# Editing an antibody Fv against ribosomal protein eS17

The starting design was a 229-residue antibody Fv modelled across helices and loops of eS17, a protein of the small ribosomal subunit. Every structure and every effect on binding described here came from computation, not experiment.

Target sequence: MGNIRQTNIKNISERLINNYQNVFSKDFEKNKHLVTKYSTIKSKVIRNRVAGYITRRMSLKTTITE

Starting design: VH: QVQLQQPGAELVKPGASVKLSCKASGYTFTDYSINWVKQRPGQGLEWIGNVYPYTGNTNYNEKFKNKATLTVDTSSSTAYMQLSSLTSDDSAFYYCVRDGLKGFAYWGQGTLVTVSA VL: EIVMTQAAPSVPVTPGESVSISCRSSKSLYEEYIARFMNWFLQRPGQSPQLLIYRVSNRLSGVPDRFSGSGSETAFTLRTSRVEAEDVGVYYCMQSFRIPPTFGSGTKLELK

The two are predicted to dock like this:
């Protein structure tokens, strides 16, 4: 369960973003729900870390979106 | 109970635009995307695009990016698809579909758009 | 874009017969940590499509247990052990593993 490293969290998160563009937001709770939907990750801890990473990345994105 | 209500039919002229509605009820509208699917009578299904009501963010099928515009009004729990520059190729059923944890489980009844030639 | 191919446009059946419907994707629907979004729908005449199976093999609540789904990275099968009259219609596979989601062309299940 705790075998996923920080690098793996980033890689998993970027794969989800690439597959499901424009799905994620700045809302951590909604992103947790979406990670549950789109991933096969069983660990709640790992899902939360992935959602956290995605949430931070989406917060940076909103200042320049096109 | 989750419901997506669509008008039954729209009759429109070539070159015009139409704005199709999809009123959602029975769930928190901002939690799930609304997807739009085209089906010409007696033919298969094509995904047009989706919109996430919480953010307003959209994804479009490349085939439809210059045809369809997807929006939402969260105050009325309604999704809209505007189809522009209508031709006979646009005559079809158009479904709205909620994409949830179990995929495309909830479909509207579809709106039949007829473009009069 | 991932093309979903249903090679059989129709399958004639007798009630009580077991039948399989096949679907193949042009690209793998497998990626570590990503859900395999391959789904099956039934569209009866005059109705909206009805979801039967989601994520390859999960039967939606209310769908009879005679329906089952299976698949590999690119090859997918919907099976029913005993066809009933209510099962007549067009079956579509769909992937939503990558944007854009794409549908197969459909397989019509017809009574002989």
């Amino acid at each position: 369960m705790g075998n996923i490293r920080q690098t793996n969290i980033k890689n998993i998160s970027e794969r989800l973003i690439n597959n499901y563009q424009n799905v994620f937001s700045k809302d951590f709770e909604k992103n947790k729900h979406l990670v549950t939907k789109y991933s096969t990750i069983k660990s709640k801890v790992i899902r939360n870390r992935v959602a956290g990473y995605i949430t931070r990345r989406m917060s940076l994105k909103t200042t320049i979106t096109e | 109970q989750v419901q997506l209500q669509q008008p039954g039919a729209e009759l429109v002229k070539p070159g015009a635009s139409v704005k199709l509605s999809c009123k959602a009820s029975g769930y928190t509208f901002t939690d799930y995307s609304i997807n739009w699917v085209k089906q010409r009578p007696g033919q298969g299904l094509e995904w047009i695009g989706n919109v996430y009501p919480y953010t307003g963010n959209t994804n479009y099928n490349e085939k439809f990016k210059n045809k369809a515009t997807l929006t939402v009004d969260t105050s009325s729990s309604t999704a809209y698809m505007q189809l522009s520059s209508l031709t006979s190729d646009d005559s079809a059923f158009y479904y709205c579909v909620r994409d949830g944890l179990k995929g495309f489980a909830y479909w509207g009844q579809g709106t039949l758009v007829t473009v009069s030639a | 874009e991932i093309v979903m191919t249903q090679a059989a446009p129709s399958v004639p059946v007798t009630p009580g017969e077991s039948v399989s419907i096949s679907c193949r994707s042009s690209k793998s629907l497998y990626e570590e940590y990503i859900a395999r979004f391959m789904n099956w729908f039934l569209q009866r005449p005059g109705q909206s499509p009805q979801l039967l199976i989601y994520r390859v093999s999960n039967r939606l609540s209310g769908v009879p247990d005679r329906f089952s789904g299976s698949g590999s990275e690119t090859a997918f099968t919907l099976r029913t052990s005993r066809v009933e009259a209510e099962d007549v219609g067009v079956y579509y596979c769909m992937q939503s593993f990558r944007i854009p989601p794409t549908f197969g062309s459909g397989t019509k299940l017809e009574l002989k």

Binder residues carry H: (heavy chain) or L: (light chain), and residues without a prefix belong to the target. Numbering is sequential along each chain and follows no antibody scheme.

Three acidic side chains formed salt bridges: H:Asp31 with Lys30, H:Asp99 with Lys37 and L:Glu31 with Arg15. CDR-H2 lay along the target loop from Gln21 to Asp27, and CDR-L3 met Asn19 and Tyr20. CDR-L1 covered Ile12, Leu16, Tyr20 and Tyr38 and paired its backbone with that of Tyr38 and Thr40. This design was the first running best.

## H:Y54K, H:T58L and L:F37Y

For the variant with H:Y54K, H:T58L and L:F37Y, predicted affinity fell far below that of the running best. H:Tyr54 had rested on Ser25, Asp27 and Lys30 and hydrogen-bonded to Asp27. The H:Thr58 backbone had bonded to Asn22, and L:Phe37 had lain against Lys37 and Tyr38. The variant could not be placed reliably on the target, so its contacts were unknown and no single edit could be blamed. All three were dropped.

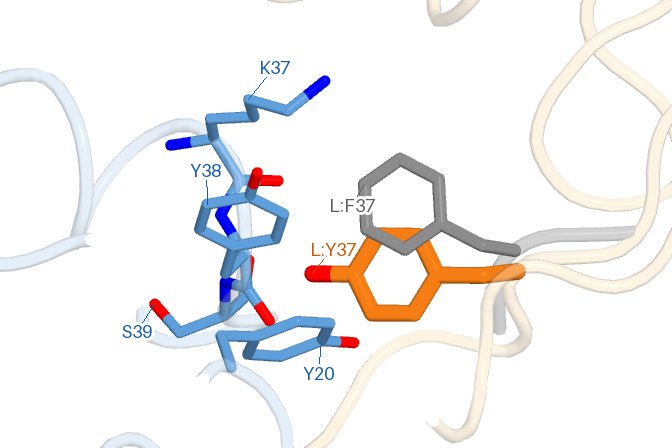
L:F37Y is overlaid on the earlier pose, with the old side chain gray, the new one orange and target Tyr20, Lys37, Tyr38 and Ser39 blue. The close-ups each come from a single predicted structure, whose polar contacts are dashed; some don't hold up in repeat predictions, and the text doesn't count them.

## H:Y52I, H:Y54F and L:I34L

The binder was altered by H:Y52I, H:Y54F and L:I34L, and its predicted grip tightened. H:Tyr52 had covered Asn22 and Val23, whereas isoleucine only grazed Asn22. H:Phe54 gave up the hydrogen bond to Asp27 but kept its ring against Ser25, Asp27 and Lys30, suggesting that the hydroxyl was dispensable.

In CDR-L1, L:Ile34 had contacted Arg15, Leu16 and Tyr20. Leucine, which branches farther from the backbone, settled on Leu16 and Asn19, and L:Arg98 also gained packing against Asn19. The three edits, whose contributions could not be separated, were carried forward together.

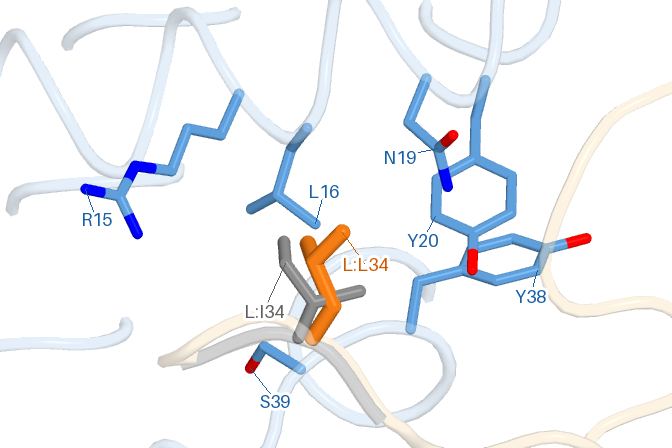
L:I34L is shown with target Arg15, Leu16, Asn19, Tyr20, Tyr38 and Ser39.

## H:F54I, L:L34Q and L:R98G

The variant with H:F54I, L:L34Q and L:R98G was predicted to bind far less tightly than the running best. It removed the ring lying over Ser25, Asp27 and Lys30, put a polar amide where leucine had met Leu16, and deleted the arginine side chain that had bonded to Asn19. Any of these could have mattered, but no dependable pose emerged to tell them apart. None was kept.

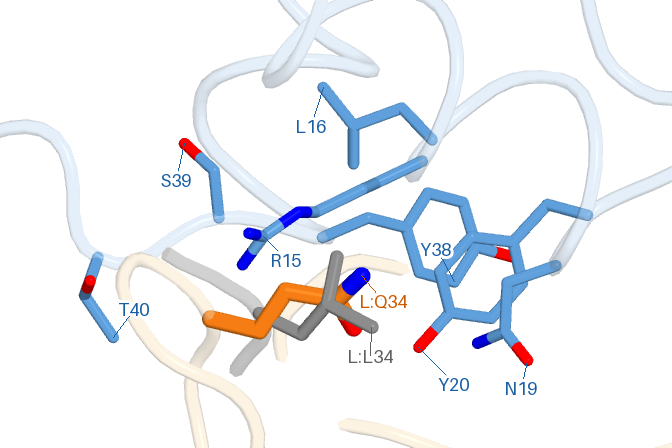
L:L34Q is overlaid on the earlier pose among target Arg15, Leu16, Asn19, Tyr20, Tyr38, Ser39 and Thr40.

## H:T58D and L:L34F

With H:T58D and L:L34F made, predicted recognition of the target deteriorated sharply. H:Thr58 had reached Asn22 through its backbone, and L:Leu34 had fitted against Leu16 and Asn19. The new binding geometry was uncertain. A phenyl ring may have been too bulky for the leucine's site, although the added charge in CDR-H2 could also have been responsible. Both edits were discarded.

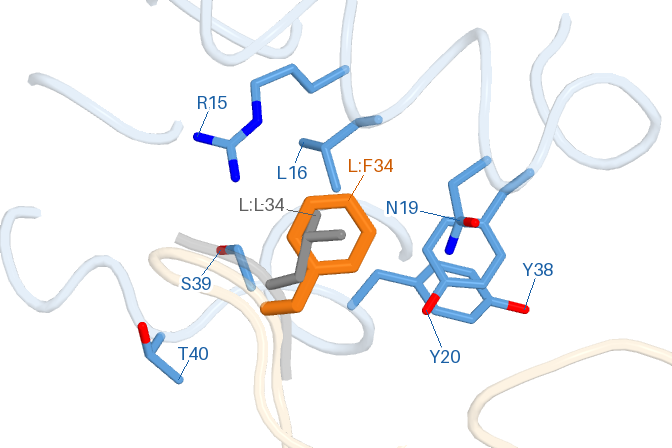
L:L34F is shown with target Arg15, Leu16, Asn19, Tyr20, Tyr38, Ser39 and Thr40.

## H:L101T and L:F97A

For the variant with H:L101T and L:F97A, computed affinity fell steeply relative to the running best. H:Leu101 had leaned on Lys37, and threonine offered less nonpolar surface for the lysine's long carbon chain. L:Phe97 had bonded to Asn19 and Tyr20 through its backbone, which alanine retains, but its ring may have helped shape CDR-L3. No trustworthy pose was available to check either idea, and the edits were dropped.

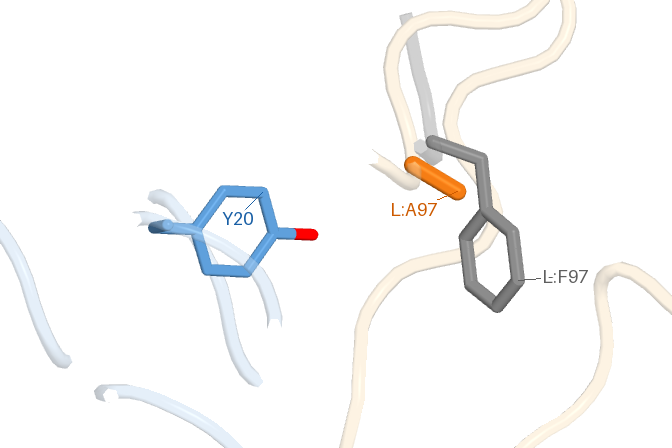
L:F97A is shown beside target Tyr20.

## L:S96I

The binder was altered by L:S96I alone, and its modelled grip loosened greatly. The serine had only brushed Tyr20. Isoleucine brushed both Tyr20 and Tyr38, while H:Asn57 lost its packing against Asn22. These small changes did not explain so large a loss. Possibly the branched side chain crowded the neighboring binder loops. Serine was retained.

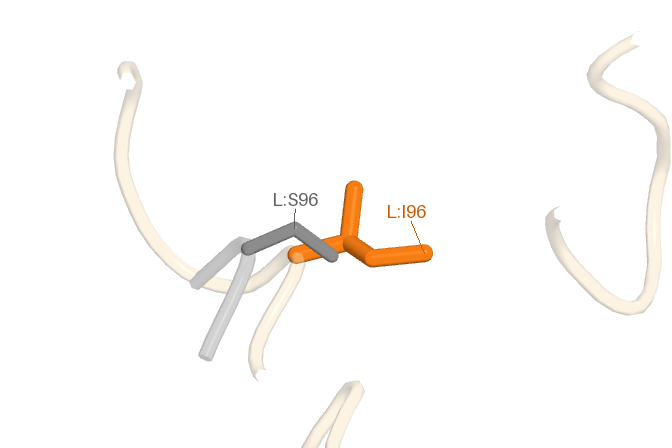
L:S96I is shown with no target residue near enough to be drawn.

## H:I52N and H:D99F

The variant with H:I52N and H:D99F was expected to bind much less tightly than the running best. H:Ile52 had made only glancing contact with Asn22, but H:Asp99 had formed the salt bridge to Lys37, which phenylalanine cannot make. That loss seemed the likelier cause, although the edits came together and the complex could not be modelled with confidence. Neither was carried forward.

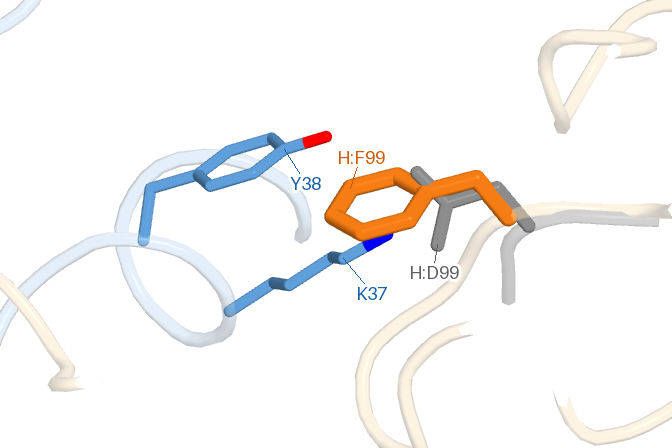
H:D99F is overlaid on the earlier pose beside target Lys37 and Tyr38.

## H:L101I, L:R98Q and L:P101A

Once H:L101I, L:R98Q and L:P101A were made, computed recognition deteriorated severely. H:Ile101 lost the contact that leucine had made with Lys37, despite being the same size. L:Gln98 scarcely reached Asn19, where the longer arginine had both packed and hydrogen-bonded. Neither L:Pro101 nor its replacement touched the target consistently.

New packing appeared elsewhere, with H:Ile52 on Val23, L:Leu34 on Arg15 and L:Phe37 on Tyr38, but it evidently did not compensate. The running best was unchanged.

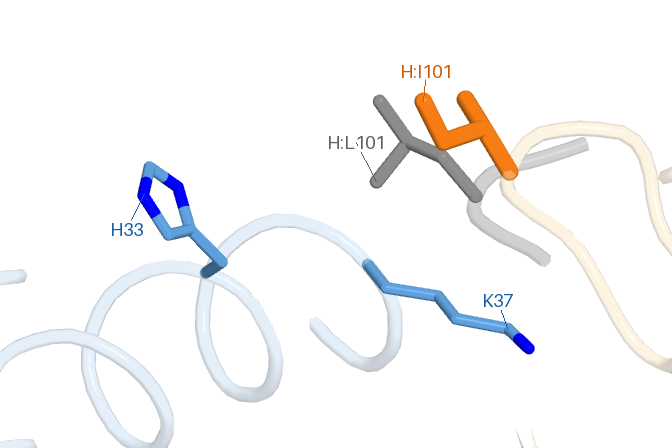
H:L101I is shown with target His33 and Lys37.

## H:N59T and L:L34S

For the variant with H:N59T and L:L34S, predicted affinity fell far below that of the running best. H:Asn59 had hydrogen-bonded to Asn22 and the backbone of Gln21, and threonine may have been too short to do so. Serine, small and polar, was unlikely to replace leucine's packing on Leu16 and Asn19. The design had no reliable pose, and both edits were set aside.

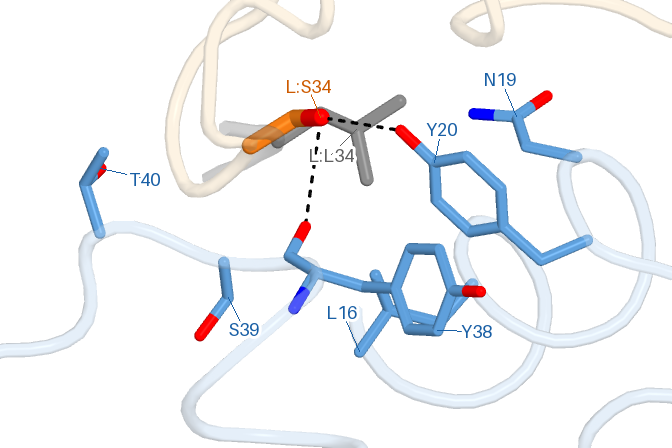
L:L34S is shown with target Leu16, Asn19, Tyr20, Tyr38, Ser39 and Thr40.

## H:L101E, L:Y33G and L:S96W

The binder was altered by H:L101E, L:Y33G and L:S96W, and its predicted grip became far looser. L:Tyr33 had covered Ile12 and paired its backbone with Thr40, so glycine removed a ring and probably made the loop more flexible. Tryptophan added bulk where serine had just reached Tyr20. Glutamate might in principle have paired with Lys37, the former partner of H:Leu101, but no credible pose was found. The edits were not kept.

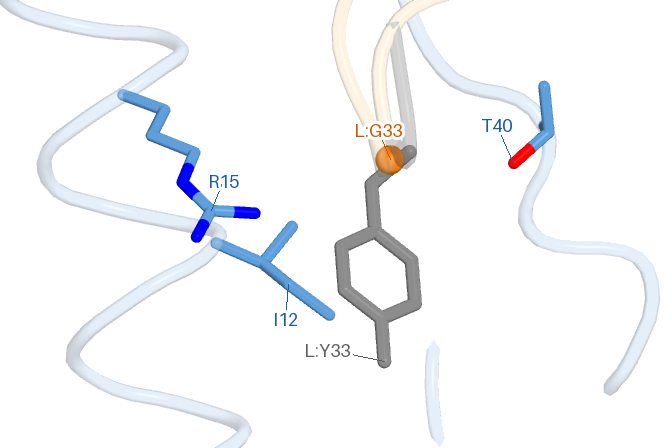
L:Y33G is shown with target Ile12, Arg15 and Thr40.

## H:D99A

The H:D99A variant was predicted to bind far less tightly than the running best. The salt bridge to Lys37 disappeared, alanine made no lasting target contact, and the Fv adopted a different pose. This single edit suggested that the aspartate anchored the binder's orientation, a reading that also fitted the design containing H:D99F. Aspartate stayed.

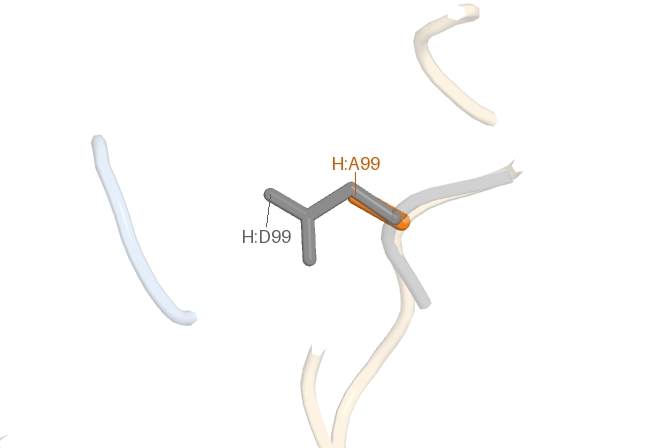
H:D99A is shown with the earlier binder overlaid on the variant's pose and no target residue near enough to be drawn.

## H:F54Y, H:N57D and L:I99V

When H:F54Y, H:N57D and L:I99V were made, predicted recognition deteriorated. Tyrosine kept the ring's packing and restored the hydrogen bond to Asp27, and H:Asp57 sat against Asn22 as asparagine had. However, the shorter L:Val99 lost isoleucine's light contacts with Asn19, Tyr20 and Gln21, and the H:Thr58 backbone no longer bonded to Asn22. The regained hydrogen bond apparently did not offset the other changes, and all three edits were dropped.

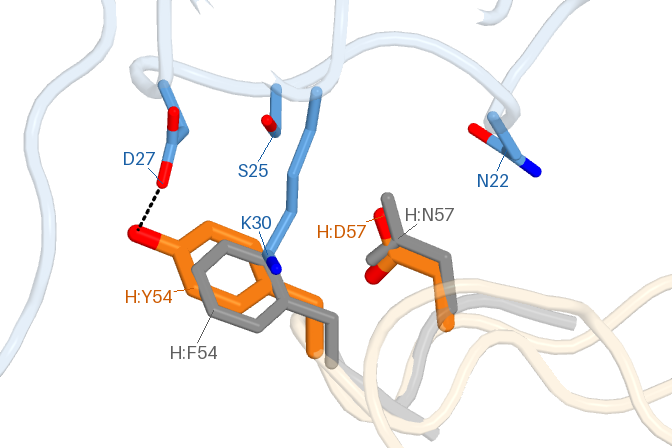
H:F54Y and H:N57D are shown with target Asn22, Ser25, Asp27 and Lys30.

## L:F37L

For the L:F37L variant, predicted affinity rose relative to the running best. Phenylalanine had rested on Lys37, whereas leucine rested on Tyr38. L:Tyr33 gained a further backbone hydrogen bond to Thr40, while H:Thr58 lost its bond to Asn22, which therefore seemed inessential. The smaller, more flexible side chain may have let CDR-L1 seat better against the target. The edit was carried forward.

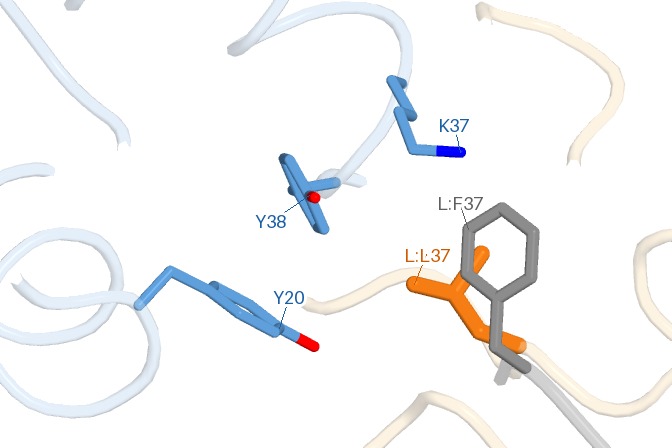
L:F37L is shown with target Tyr20, Lys37 and Tyr38.

## H:Y32D and H:K102E

The binder was altered by H:Y32D and H:K102E, and its computed grip tightened. H:Tyr32 had touched His33 in the starting design but had no stable contact in the running best. Aspartate hydrogen-bonded to His33, and nearby H:Thr30 gained a hydrogen bond to Lys30.

Neither H:Lys102 nor H:Glu102 held a steady target contact, but the charge reversal may have suited a surface bearing Lys30 and Lys37. Neither edit was tested alone, and both were kept.

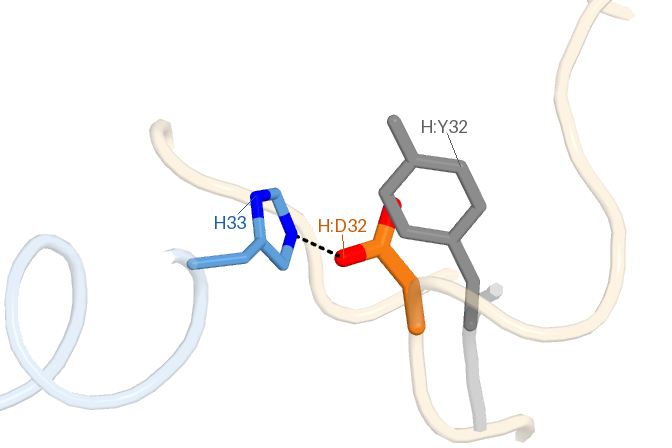
H:Y32D is shown beside target His33.

## L:L37E

The L:L37E variant was predicted to bind about as tightly as the running best. Leucine's packing on Tyr38 gave way to faint contacts with Tyr20, Lys37 and Tyr38, while L:Leu34 gained packing on Arg15 and Tyr20. H:Thr55 came off Ser25, L:Ala35 came off Ser39, and L:Phe97 lost its backbone bond to Tyr20. Gains and losses may have balanced, perhaps helped by attraction between the glutamate and Lys37. Leucine was retained.

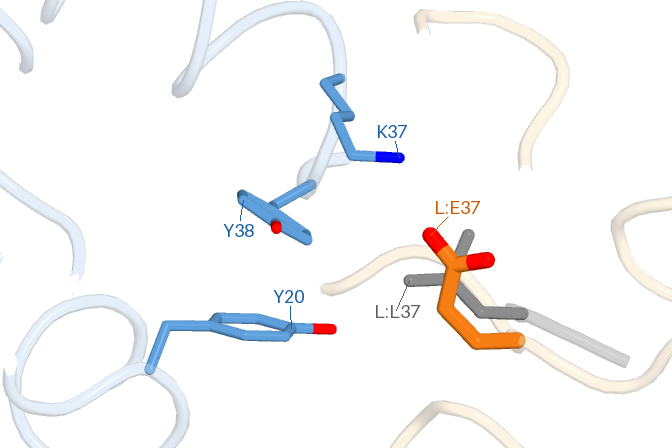
L:L37E is shown with target Tyr20, Lys37 and Tyr38.

## The resulting design

The best design overall carried H:Y32D, H:Y52I, H:Y54F, H:K102E, L:I34L and L:F37L. It was predicted to bind far better than the starting design, and its interface was modelled with confidence.

Final sequence: VH: QVQLQQPGAELVKPGASVKLSCKASGYTFTDDSINWVKQRPGQGLEWIGNVIPFTGNTNYNEKFKNKATLTVDTSSSTAYMQLSSLTSDDSAFYYCVRDGLEGFAYWGQGTLVTVSA VL: EIVMTQAAPSVPVTPGESVSISCRSSKSLYEEYLARLMNWFLQRPGQSPQLLIYRVSNRLSGVPDRFSGSGSETAFTLRTSRVEAEDVGVYYCMQSFRIPPTFGSGTKLELK

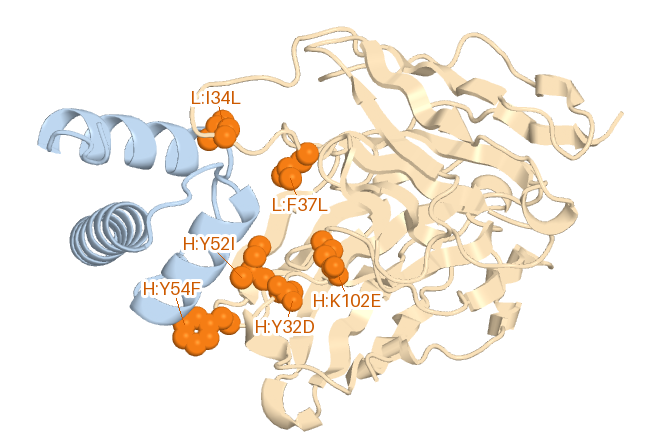
The whole final complex is shown with the target pale blue, the binder pale orange and the side chains that differ from the start as orange spheres.

## What eS17 wanted from a binder

The predictions favored acidic side chains facing the target's basic residues. The evidence was clearest for H:Asp99 at Lys37. H:Asp31 at Lys30 and L:Glu31 at Arg15 were present in the final interface but were never edited, and H:Asp32, facing His33, helped in combination with H:Glu102.

Around these charges, the favored designs had an aromatic ring at H:54 over Ser25, Asp27 and Lys30, leucine at H:101 against Lys37, leucine at L:34 against Leu16, and arginine at L:98 reaching Asn19. They also kept L:Tyr33, L:Ala35 and L:Phe97, whose backbones bonded to the target. These preferences rested on contacts and combined edits, so they were tentative. Single edits supported a small serine at L:96 and leucine over phenylalanine at L:37, where glutamate served about as well as leucine.

The predictions argued most directly against removing the H:Asp99 carboxylate or adding bulk at L:96. With less certainty, they disfavored polar or aromatic residues at L:34, replacing H:Leu101, shortening L:Arg98, and removing the rings at H:54, L:33 or L:97.